The target is an acyl carrier protein from Streptomyces.

Target sequence: MSETGSIEESVREIIADVLGADPADIPADQALAALGWDSMNSMEALVRLEKQFSVDLDLRSFHAAYTVTDMVALVEKF

Starting binder, a nanobody numbered sequentially along its chain: QVQLVESGGGVVQPGRSLRLSCAASGFTSIILAWGWYRQAPGKQRELVASIIVSEDIINYADSVKGRFTISRDNSKNTMYLQMNSLKPEDTAVYYCATFAFDLSTGRLAHHWGQGTQVTVSS

Structure prediction before any mutation:
């Protein structure tokens, strides 16, 4: 891969789409709040990621995530 | 499909209160989150308050904490924003928003009201 980044890339693509941004402009370590990320965005992303990866994400843990890297870690537990 | 109607905006003096309402109608959708956004002239739209429905997770912008209270009445499918101690800086068009899952199409969608003007001036 690119396989080691396939989950990260899928997460980044969803996050970028929610923000209306280019995935290339969202570093995995970027604090999403600095890009305008809010709790409505977080709810949308959670639902889309659960569908994409067929997982059941913990709501409170997901809303506490700050970066793409944090979200990838939550998805990878499954 | 969800239709949102805001009400309760107006012109008030600093220090006064207003209560905004957002009534949702339309069916075949499950509302997952409610939010109040505002946009002042020349500024970016910002989230003021939100409710994540399944866990009743409520968030506020720092600029309104302690002054604004978001709530909902499930029986009326209505969200409210109680705005106390209003300041001129709160002047904006306030929009209610939902994020919902449409059972009939299987799609996620955002819904927005038309906006209601709040003006705080002496």
């Amino acid at each position: 891969m690119s396989e080691t980044g396939s989950i990260e890339e899928s997460v980044r693509e969803i996050i970028a789409d929610v923000l209306g941004a280019d995935p290339a402009d969202i570093p995995a370590d970027q604090a999403l709040a600095a890009l305008g990320w809010d709790s409505m965005n977080s709810m949308e992303a959670l639902v889309r990621l659960e569908k994409q990866f067929s997982v059941d994400l913990d709501l409170r843990s997901f809303h506490a995530a700050y970066t793409v890297t944090d979200m990838v870690a939550l998805v990878e537990k499954f | 499909q969800v239709q949102l109607v805001e009400s309760g905006g107006g012109v008030v003096q600093p220090g006064r209160s207003l209560r905004l309402s957002c009534a949702a109608s339309g069916f075949t959708s499950i509302i997952l989150a409610w939010g109040w956004y505002r946009q002042a002239p020349g500024k970016q739209r910002e989230l003021v308050a939100s409710i994540i429905v399944s866990e009743d997770i409520i968030n506020y912008a720092d600029s309104v904490k302690g002054r604004f209270t978001i709530s909902r009445d499930n029986s009326k499918n209505t969200m409210y924003l109680q705005m106390n101690s209003l300041k001129p800086e709160d002047t904006a068009v306030y929009y209610c928003a939902t994020f919902a899952f449409d059972l009939s199409t299987g799609r996620l969608a955002h819904h927005w009201g038309q906006g209601t003007q709040v003006t705080v001036s002496s």

All structures and binding outcomes here are computed rather than measured.

## Step 1

Problem: The binder's Phe99 rests against the target's Met43 and Glu44, while Phe101, also in the CDR3 loop, only grazes target Lys51. Does making F99R and F101V together help or hurt?

Solution: It is predicted to hurt, so the starting design remains the incumbent, the best so far. No reliable bound structure emerges. Arginine may be a poor substitute for an aromatic ring beside nonpolar Met43, though either change could be responsible.

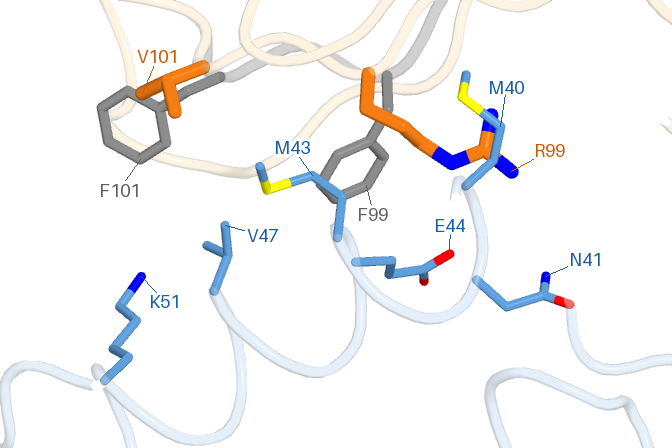
F99R and F101V near target Met40, Met43, Glu44, Val47 and Lys51, with old side chains gray, new ones orange and target residues blue. These views use one predicted model apiece and draw its polar contacts as dashes; the text follows the consensus of the predictions, so the two can differ.

## Step 2

Problem: I52Y replaces a CDR2 isoleucine that touches target Met43 and His63. Claim: the variant and the incumbent bind about equally. True or false?

Solution: False; the variant is predicted to bind better and becomes the incumbent. Tyr52 keeps both contacts, reaches target Ser39 and Leu59, and hydrogen-bonds to His63 and the Ser39 backbone. Binder Asn59 also gains a hydrogen bond to His63. A broad ring with a polar tip probably suits this partly polar patch.

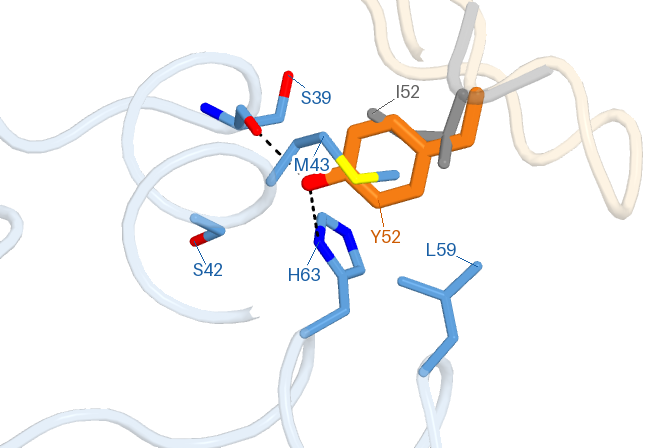
I52Y among target Ser39, Ser42, Met43, Leu59 and His63.

## Step 3

Problem: Binder Ser50 hydrogen-bonds to target Ser39 and lies against Met40. Binder Ser54 and Thr98 just brush target Leu59 and Met40, respectively. What happens to binding with S50N, S54G and T98S?

Solution: Predicted binding deteriorates sharply, and the changes are dropped. The variant cannot be placed on the target with confidence. Asparagine may be too long to reproduce the serine's hydrogen bond, but its effect is not isolated.

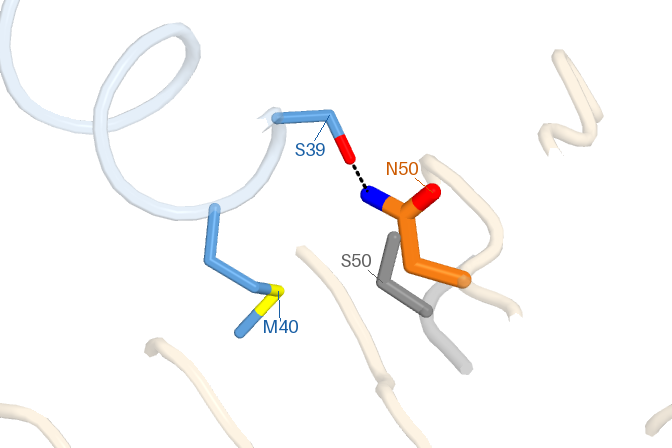
S50N beside target Ser39 and Met40.

## Step 4

Problem: Ala33, in the binder's CDR1, sits against target Met40 and Met43. Rate A33I for its effect on binding.

Solution: Very harmful, by prediction, so the incumbent stays. No convincing complex is found. One possibility is that isoleucine lacks room while the binder's bulky Tyr52 also presses on Met43.

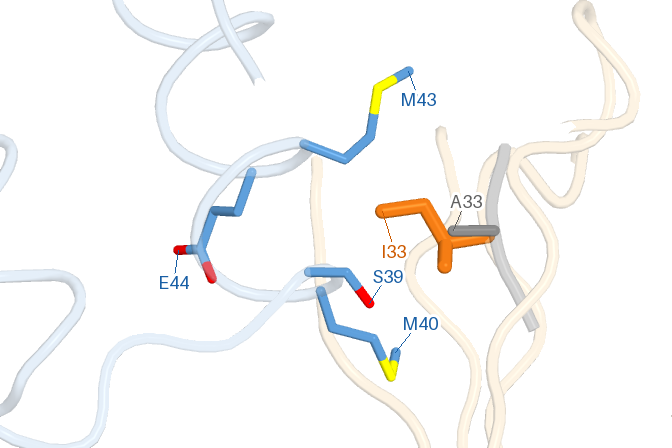
A33I with target Ser39, Met40, Met43 and Glu44.

## Step 5

Problem: Binder Tyr52 contacts target Ser39, Met43, Leu59 and His63. In CDR3, Phe101 has no consistent partner and Leu108 touches target Val47. Do Y52I, F101R and L108Y together weaken or strengthen binding?

Solution: They strengthen predicted binding, and all three carry forward. Ile52 touches only Met43 and His63, giving up the tyrosine's hydrogen bonds. Tyr108 lies on Val47, Arg101 finds no lasting contact, and binder His110 now reaches target Met40. Because position 52 is back to its starting residue, the gain over the start belongs to the CDR3 pair. Tyrosine may cover Val47 better, or arginine may favor this acidic target from a distance.

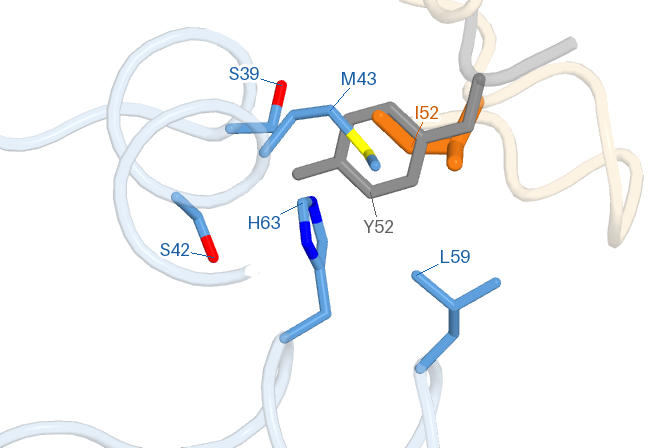
Y52I among target Ser39, Ser42, Met43, Leu59 and His63.

## Step 6

Problem: Binder Gly35 and Ser54 lightly touch target Met40 and Leu59, respectively, while Phe99 covers target Met43, Glu44 and Val47. For the G35I, S54W and F99M variant, indicate the direction of any shift in binding.

Solution: Steeply downward in the prediction, and the incumbent holds. There is no dependable structure to inspect. Added bulk at 35 or 54 could obstruct the target, and losing the ring at 99 could loosen the packing.

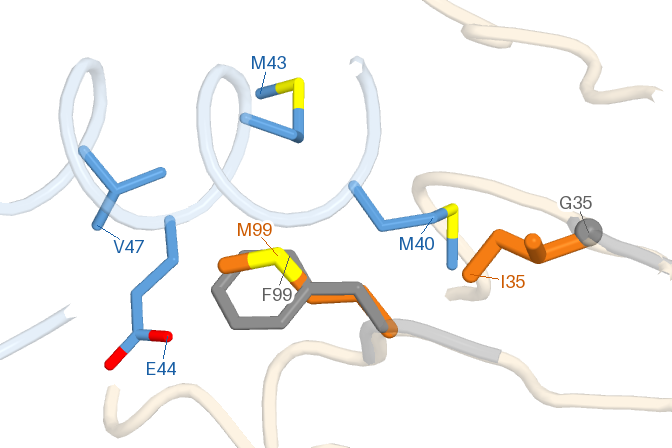
F99M and G35I, laid onto the earlier design's pose, near target Met40, Met43, Glu44 and Val47.

## Step 7

Problem: Ile57, in the binder's CDR2, leans on target Arg60. Does I57R help or hurt?

Solution: It is predicted to hurt badly, so Ile57 stays. Arg57 touches target His63 instead, and binder Glu55 loses its backbone hydrogen bond to Arg60. Isoleucine can lie along the hydrocarbon part of Arg60, whereas a second positive charge is probably repelled.

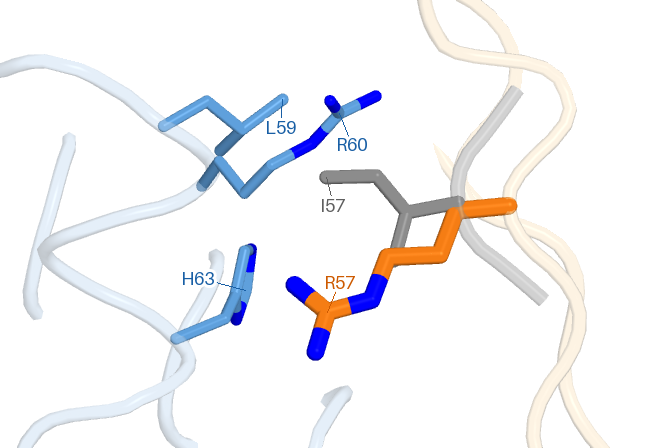
I57R near target Leu59, Arg60 and His63.

## Step 8

Problem: G35V adds a side chain where the binder's CDR1 glycine only skims target Met40. Claim: the variant and the incumbent bind about equally. True or false?

Solution: False; the variant is expected to bind far worse and is set aside. Its placement on the target is uncertain. This result and the one involving isoleucine in step 6 suggest that position 35 has no room for a branched side chain.

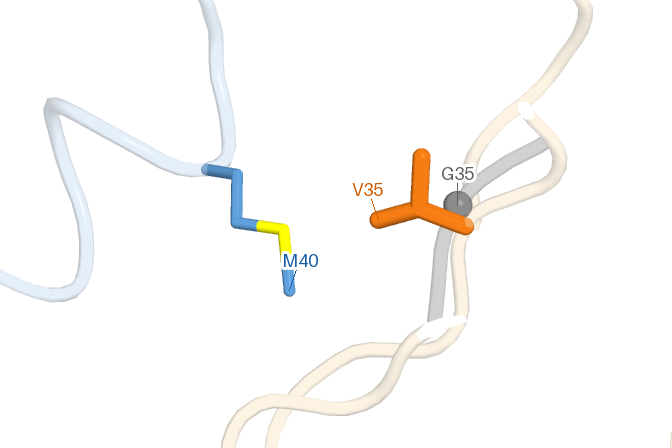
G35V beside target Met40.

## Step 9

Problem: Glu55, in CDR2, touches target Leu59 and makes a backbone hydrogen bond to Arg60. What happens when the binder carries E55A?

Solution: Predicted binding stays about level, and the incumbent keeps Glu55. Ala55 preserves both interactions, which suggests that the glutamate's charge adds little here.

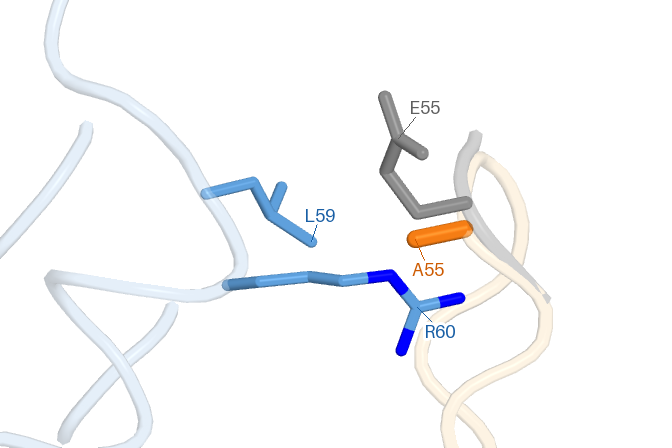
E55A beside target Leu59 and Arg60.

## Step 10

Problem: In CDR2, Ser50 hydrogen-bonds to target Ser39, Ile52 meets target Met43 and His63, and Ile57 meets target Arg60. Rate the combination S50L, I52Y and I57S.

Solution: Severely harmful, according to the prediction, with no trustworthy complex, and the incumbent stands. Tyr52 is favorable in step 2, so suspicion falls on its companions. Leucine's side chain cannot hydrogen-bond to Ser39, and serine offers Arg60 little packing surface.

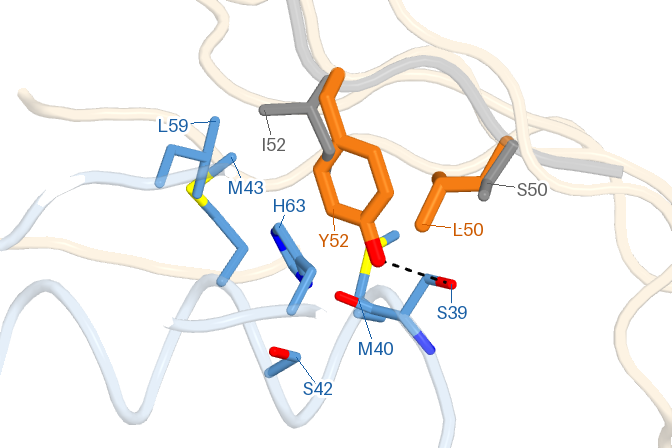
I52Y and S50L near target Ser39, Met40, Met43, Leu59 and His63.

## Step 11

Problem: Binder Trp34 grazes target Met40, Glu55 engages target Leu59 and Arg60, and Tyr108 rests on target Val47. Do W34M, E55I and Y108P weaken or strengthen binding?

Solution: They greatly weaken computed binding, and none is kept. Ile55 touches Leu59 and Arg60 but lacks the backbone hydrogen bond, and binder Ile57 leaves Arg60. Pro108 reaches target Val47 and Arg48, and binder Arg101 forms a salt bridge with target Glu50, yet these do not compensate. Proline may distort CDR3, and replacing Trp34 may disturb the nanobody's core.

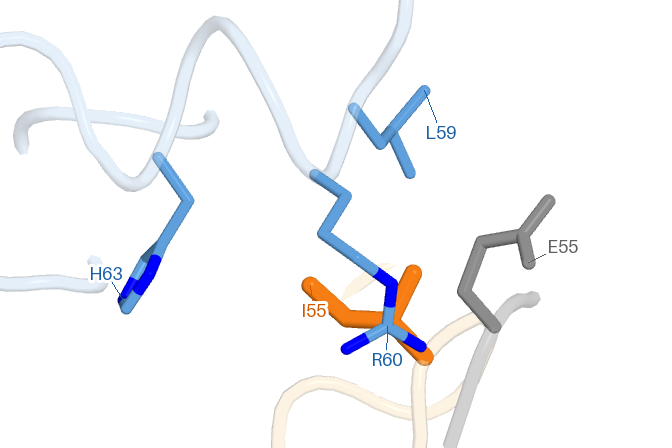
E55I near target Leu59, Arg60 and His63.

## Step 12

Problem: E55R and Y108F alter the binder's glutamate at target Leu59 and Arg60 and its tyrosine at target Val47. In which direction, if any, does binding move?

Solution: Downward, by a large predicted margin, so the incumbent remains. Phe108 still touches Val47, and Arg55 keeps Leu59 but loses the hydrogen bond to Arg60. Repulsion between the arginines is plausible, although the missing tyrosine hydroxyl may matter too.

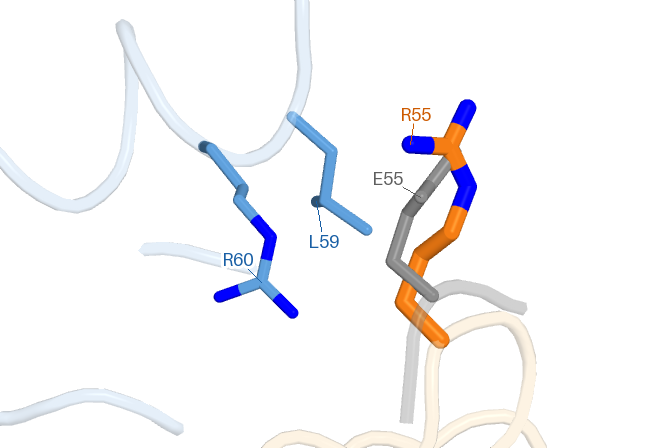
E55R beside target Leu59 and Arg60.

## Step 13

Problem: In the incumbent, Ala33 touches target Met40. Does A33F help or hurt?

Solution: It hurts modelled binding and is not adopted. Phe33 spans target Ser39, Met40 and Met43, and binder Ala97 and Trp112 reach Met40. However, the binder loses the Ser50 hydrogen bond to Ser39, the Leu47 contact with Met40 and the Ile52 contact with Met43. The ring seems to win its contacts by displacing those of its neighbors.

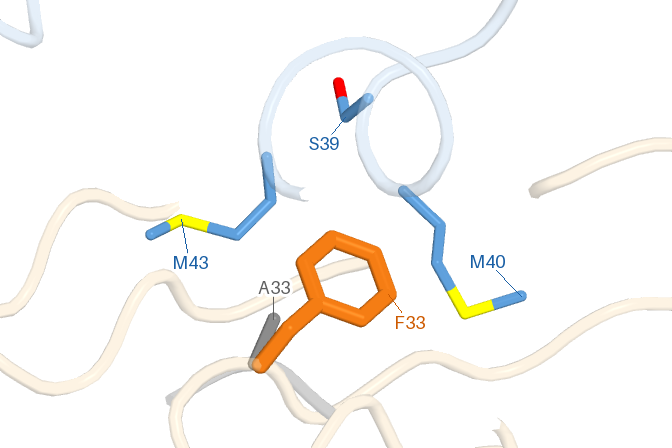
A33F with target Ser39, Met40 and Met43.

## Step 14

Problem: Binder Ser50 hydrogen-bonds to target Ser39, and Ser54 has marginal contact with target Leu59. Claim: a variant with S50R and S54R binds about as well as the incumbent. True or false?

Solution: False; predicted binding is far worse, no clear bound arrangement appears, and both serines stay. Every larger residue tried at 50 accompanies a steep loss, which suggests a tight site, though none is tested alone.

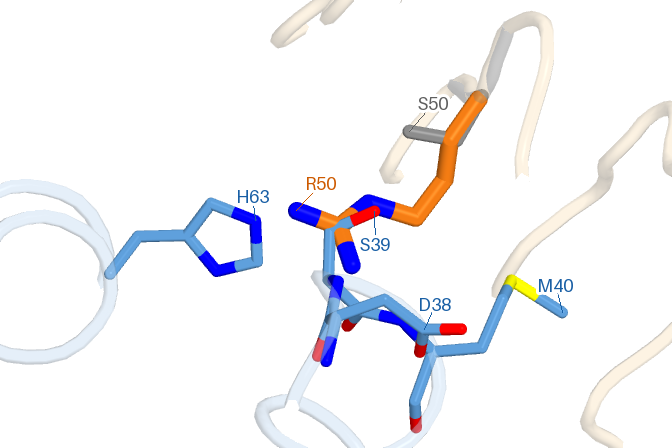
S50R, laid onto the earlier design's pose, near target Asp38, Ser39, Met40 and His63.

## Step 15

Problem: In CDR3, Phe99 covers target Met43, Glu44 and Val47, while His110 touches target Met40 and hydrogen-bonds to Glu44. What happens to binding with F99I and H110Y?

Solution: It is expected to deteriorate greatly, leaving the incumbent in place. Ile99 touches Met40, Met43 and Glu44 but misses Val47. Tyr110 keeps the histidine's packing without its hydrogen bond. Either loss could account for the decline.

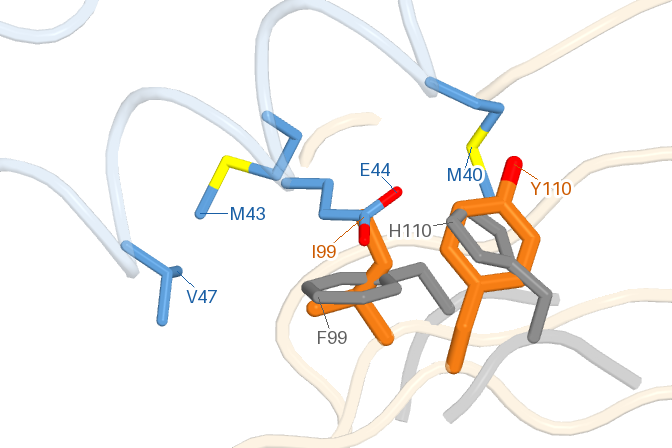
F99I and H110Y with target Met40, Met43, Glu44 and Val47.

## Step 16

Problem: Binder Ile52 lies against target Met43 and His63. Rate I52N as a change to the binder.

Solution: Very harmful to predicted binding, and it is discarded. Asn52 loses both contacts and merely brushes target Leu59, while binder Glu55 loses its hydrogen bond to target Arg60. A polar amide probably makes a poor partner for Met43.

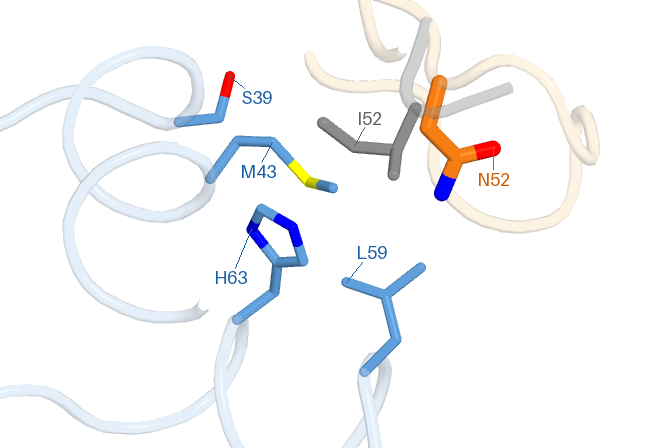
I52N among target Ser39, Met43, Leu59 and His63.

## Step 17

Problem: Binder Glu55 contacts target Leu59 and Arg60, and Tyr108 contacts target Val47. Does pairing E55D with Y108L weaken or strengthen binding?

Solution: It weakens computed binding considerably, so neither change survives. Leu108 still meets Val47 and Asp55 still meets Leu59, but the hydrogen bond to Arg60 disappears and binder His110 leaves target Met40. Since alanine is tolerated at 55, shortening alone is an unlikely cause. Aspartate may unsettle the loop, or the loss of Tyr108 may be costly.

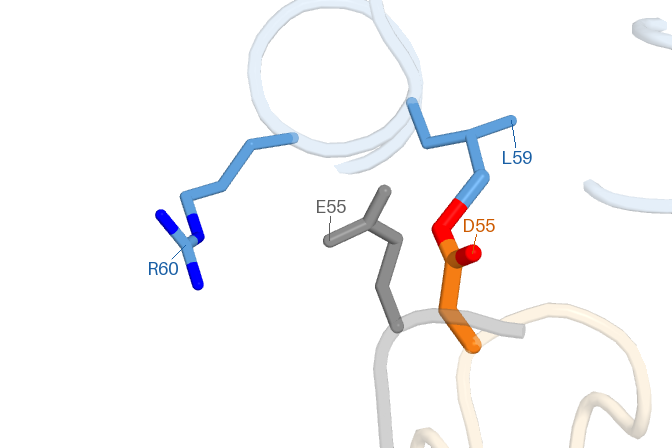
E55D beside target Leu59 and Arg60.

## Step 18

Problem: Binder Ala33 touches target Met40, and Ile52 touches target Met43 and His63. For A33I with I52T, indicate the direction of any shift in binding.

Solution: Upward: predicted binding improves, and the variant becomes the incumbent. Ile33 spans target Ser39, Met40 and Met43, and Thr52 meets Met43 and Leu59, although binder Glu55 loses its backbone hydrogen bond to target Arg60. The contrast with step 4 suggests that positions 33 and 52 share space, with threonine leaving room that tyrosine does not. Unlike asparagine, threonine also offers Met43 a methyl group. Neither change is tested alone in this background.

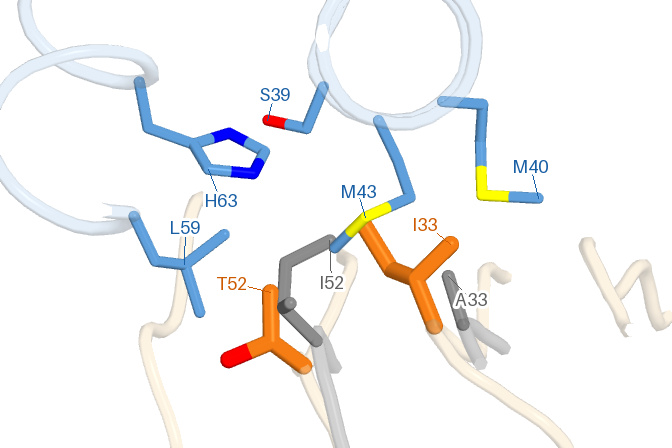
A33I and I52T among target Ser39, Met40, Met43, Leu59 and His63.

## What the predictions favor

The best design is that of step 18. It carries A33I, I52T, F101R and L108Y, and is predicted to bind far better than the start.

Final sequence: QVQLVESGGGVVQPGRSLRLSCAASGFTSIILIWGWYRQAPGKQRELVASITVSEDIINYADSVKGRFTISRDNSKNTMYLQMNSLKPEDTAVYYCATFARDLSTGRYAHHWGQGTQVTVSS

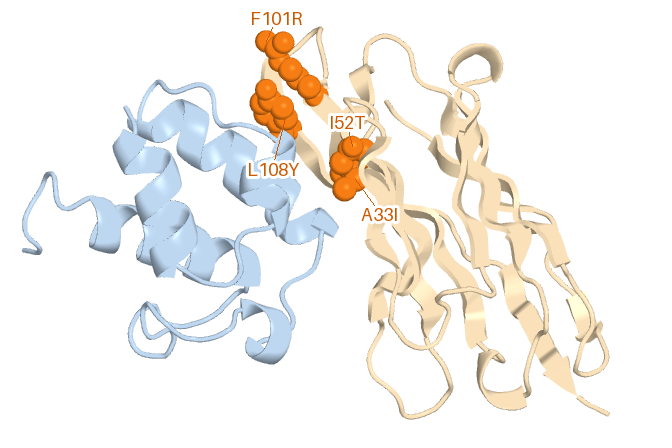
The final complex, with the target pale blue, the binder pale orange and side chains that differ from the start as orange spheres.

The predictions favor nonpolar cover for the target's helical Met40, Met43 and Val47. The binder supplies it through Leu32, Ile33 and Leu47 and the rings of Tyr37, Phe99 and Tyr108. Hydrogen bonds border this patch, from binder Tyr37, Ser50 and His110 to target Asp38, Ser39 and Glu44, respectively.

Binder positions 33 and 52 appear best chosen together, as alanine with tyrosine or isoleucine with threonine. Target Leu59 and Arg60 favor nonpolar Ile57. Binder Glu55 forms a salt bridge with Arg60 in the final model, although alanine serves about as well in step 9. Arg101 and Tyr108 are supported as a pair.

The predictions argue against arginine at binder position 57, asparagine at 52, phenylalanine at 33 and branched residues at 35. Less directly, they disfavor enlarging Ser50 or replacing Phe99 or Tyr108.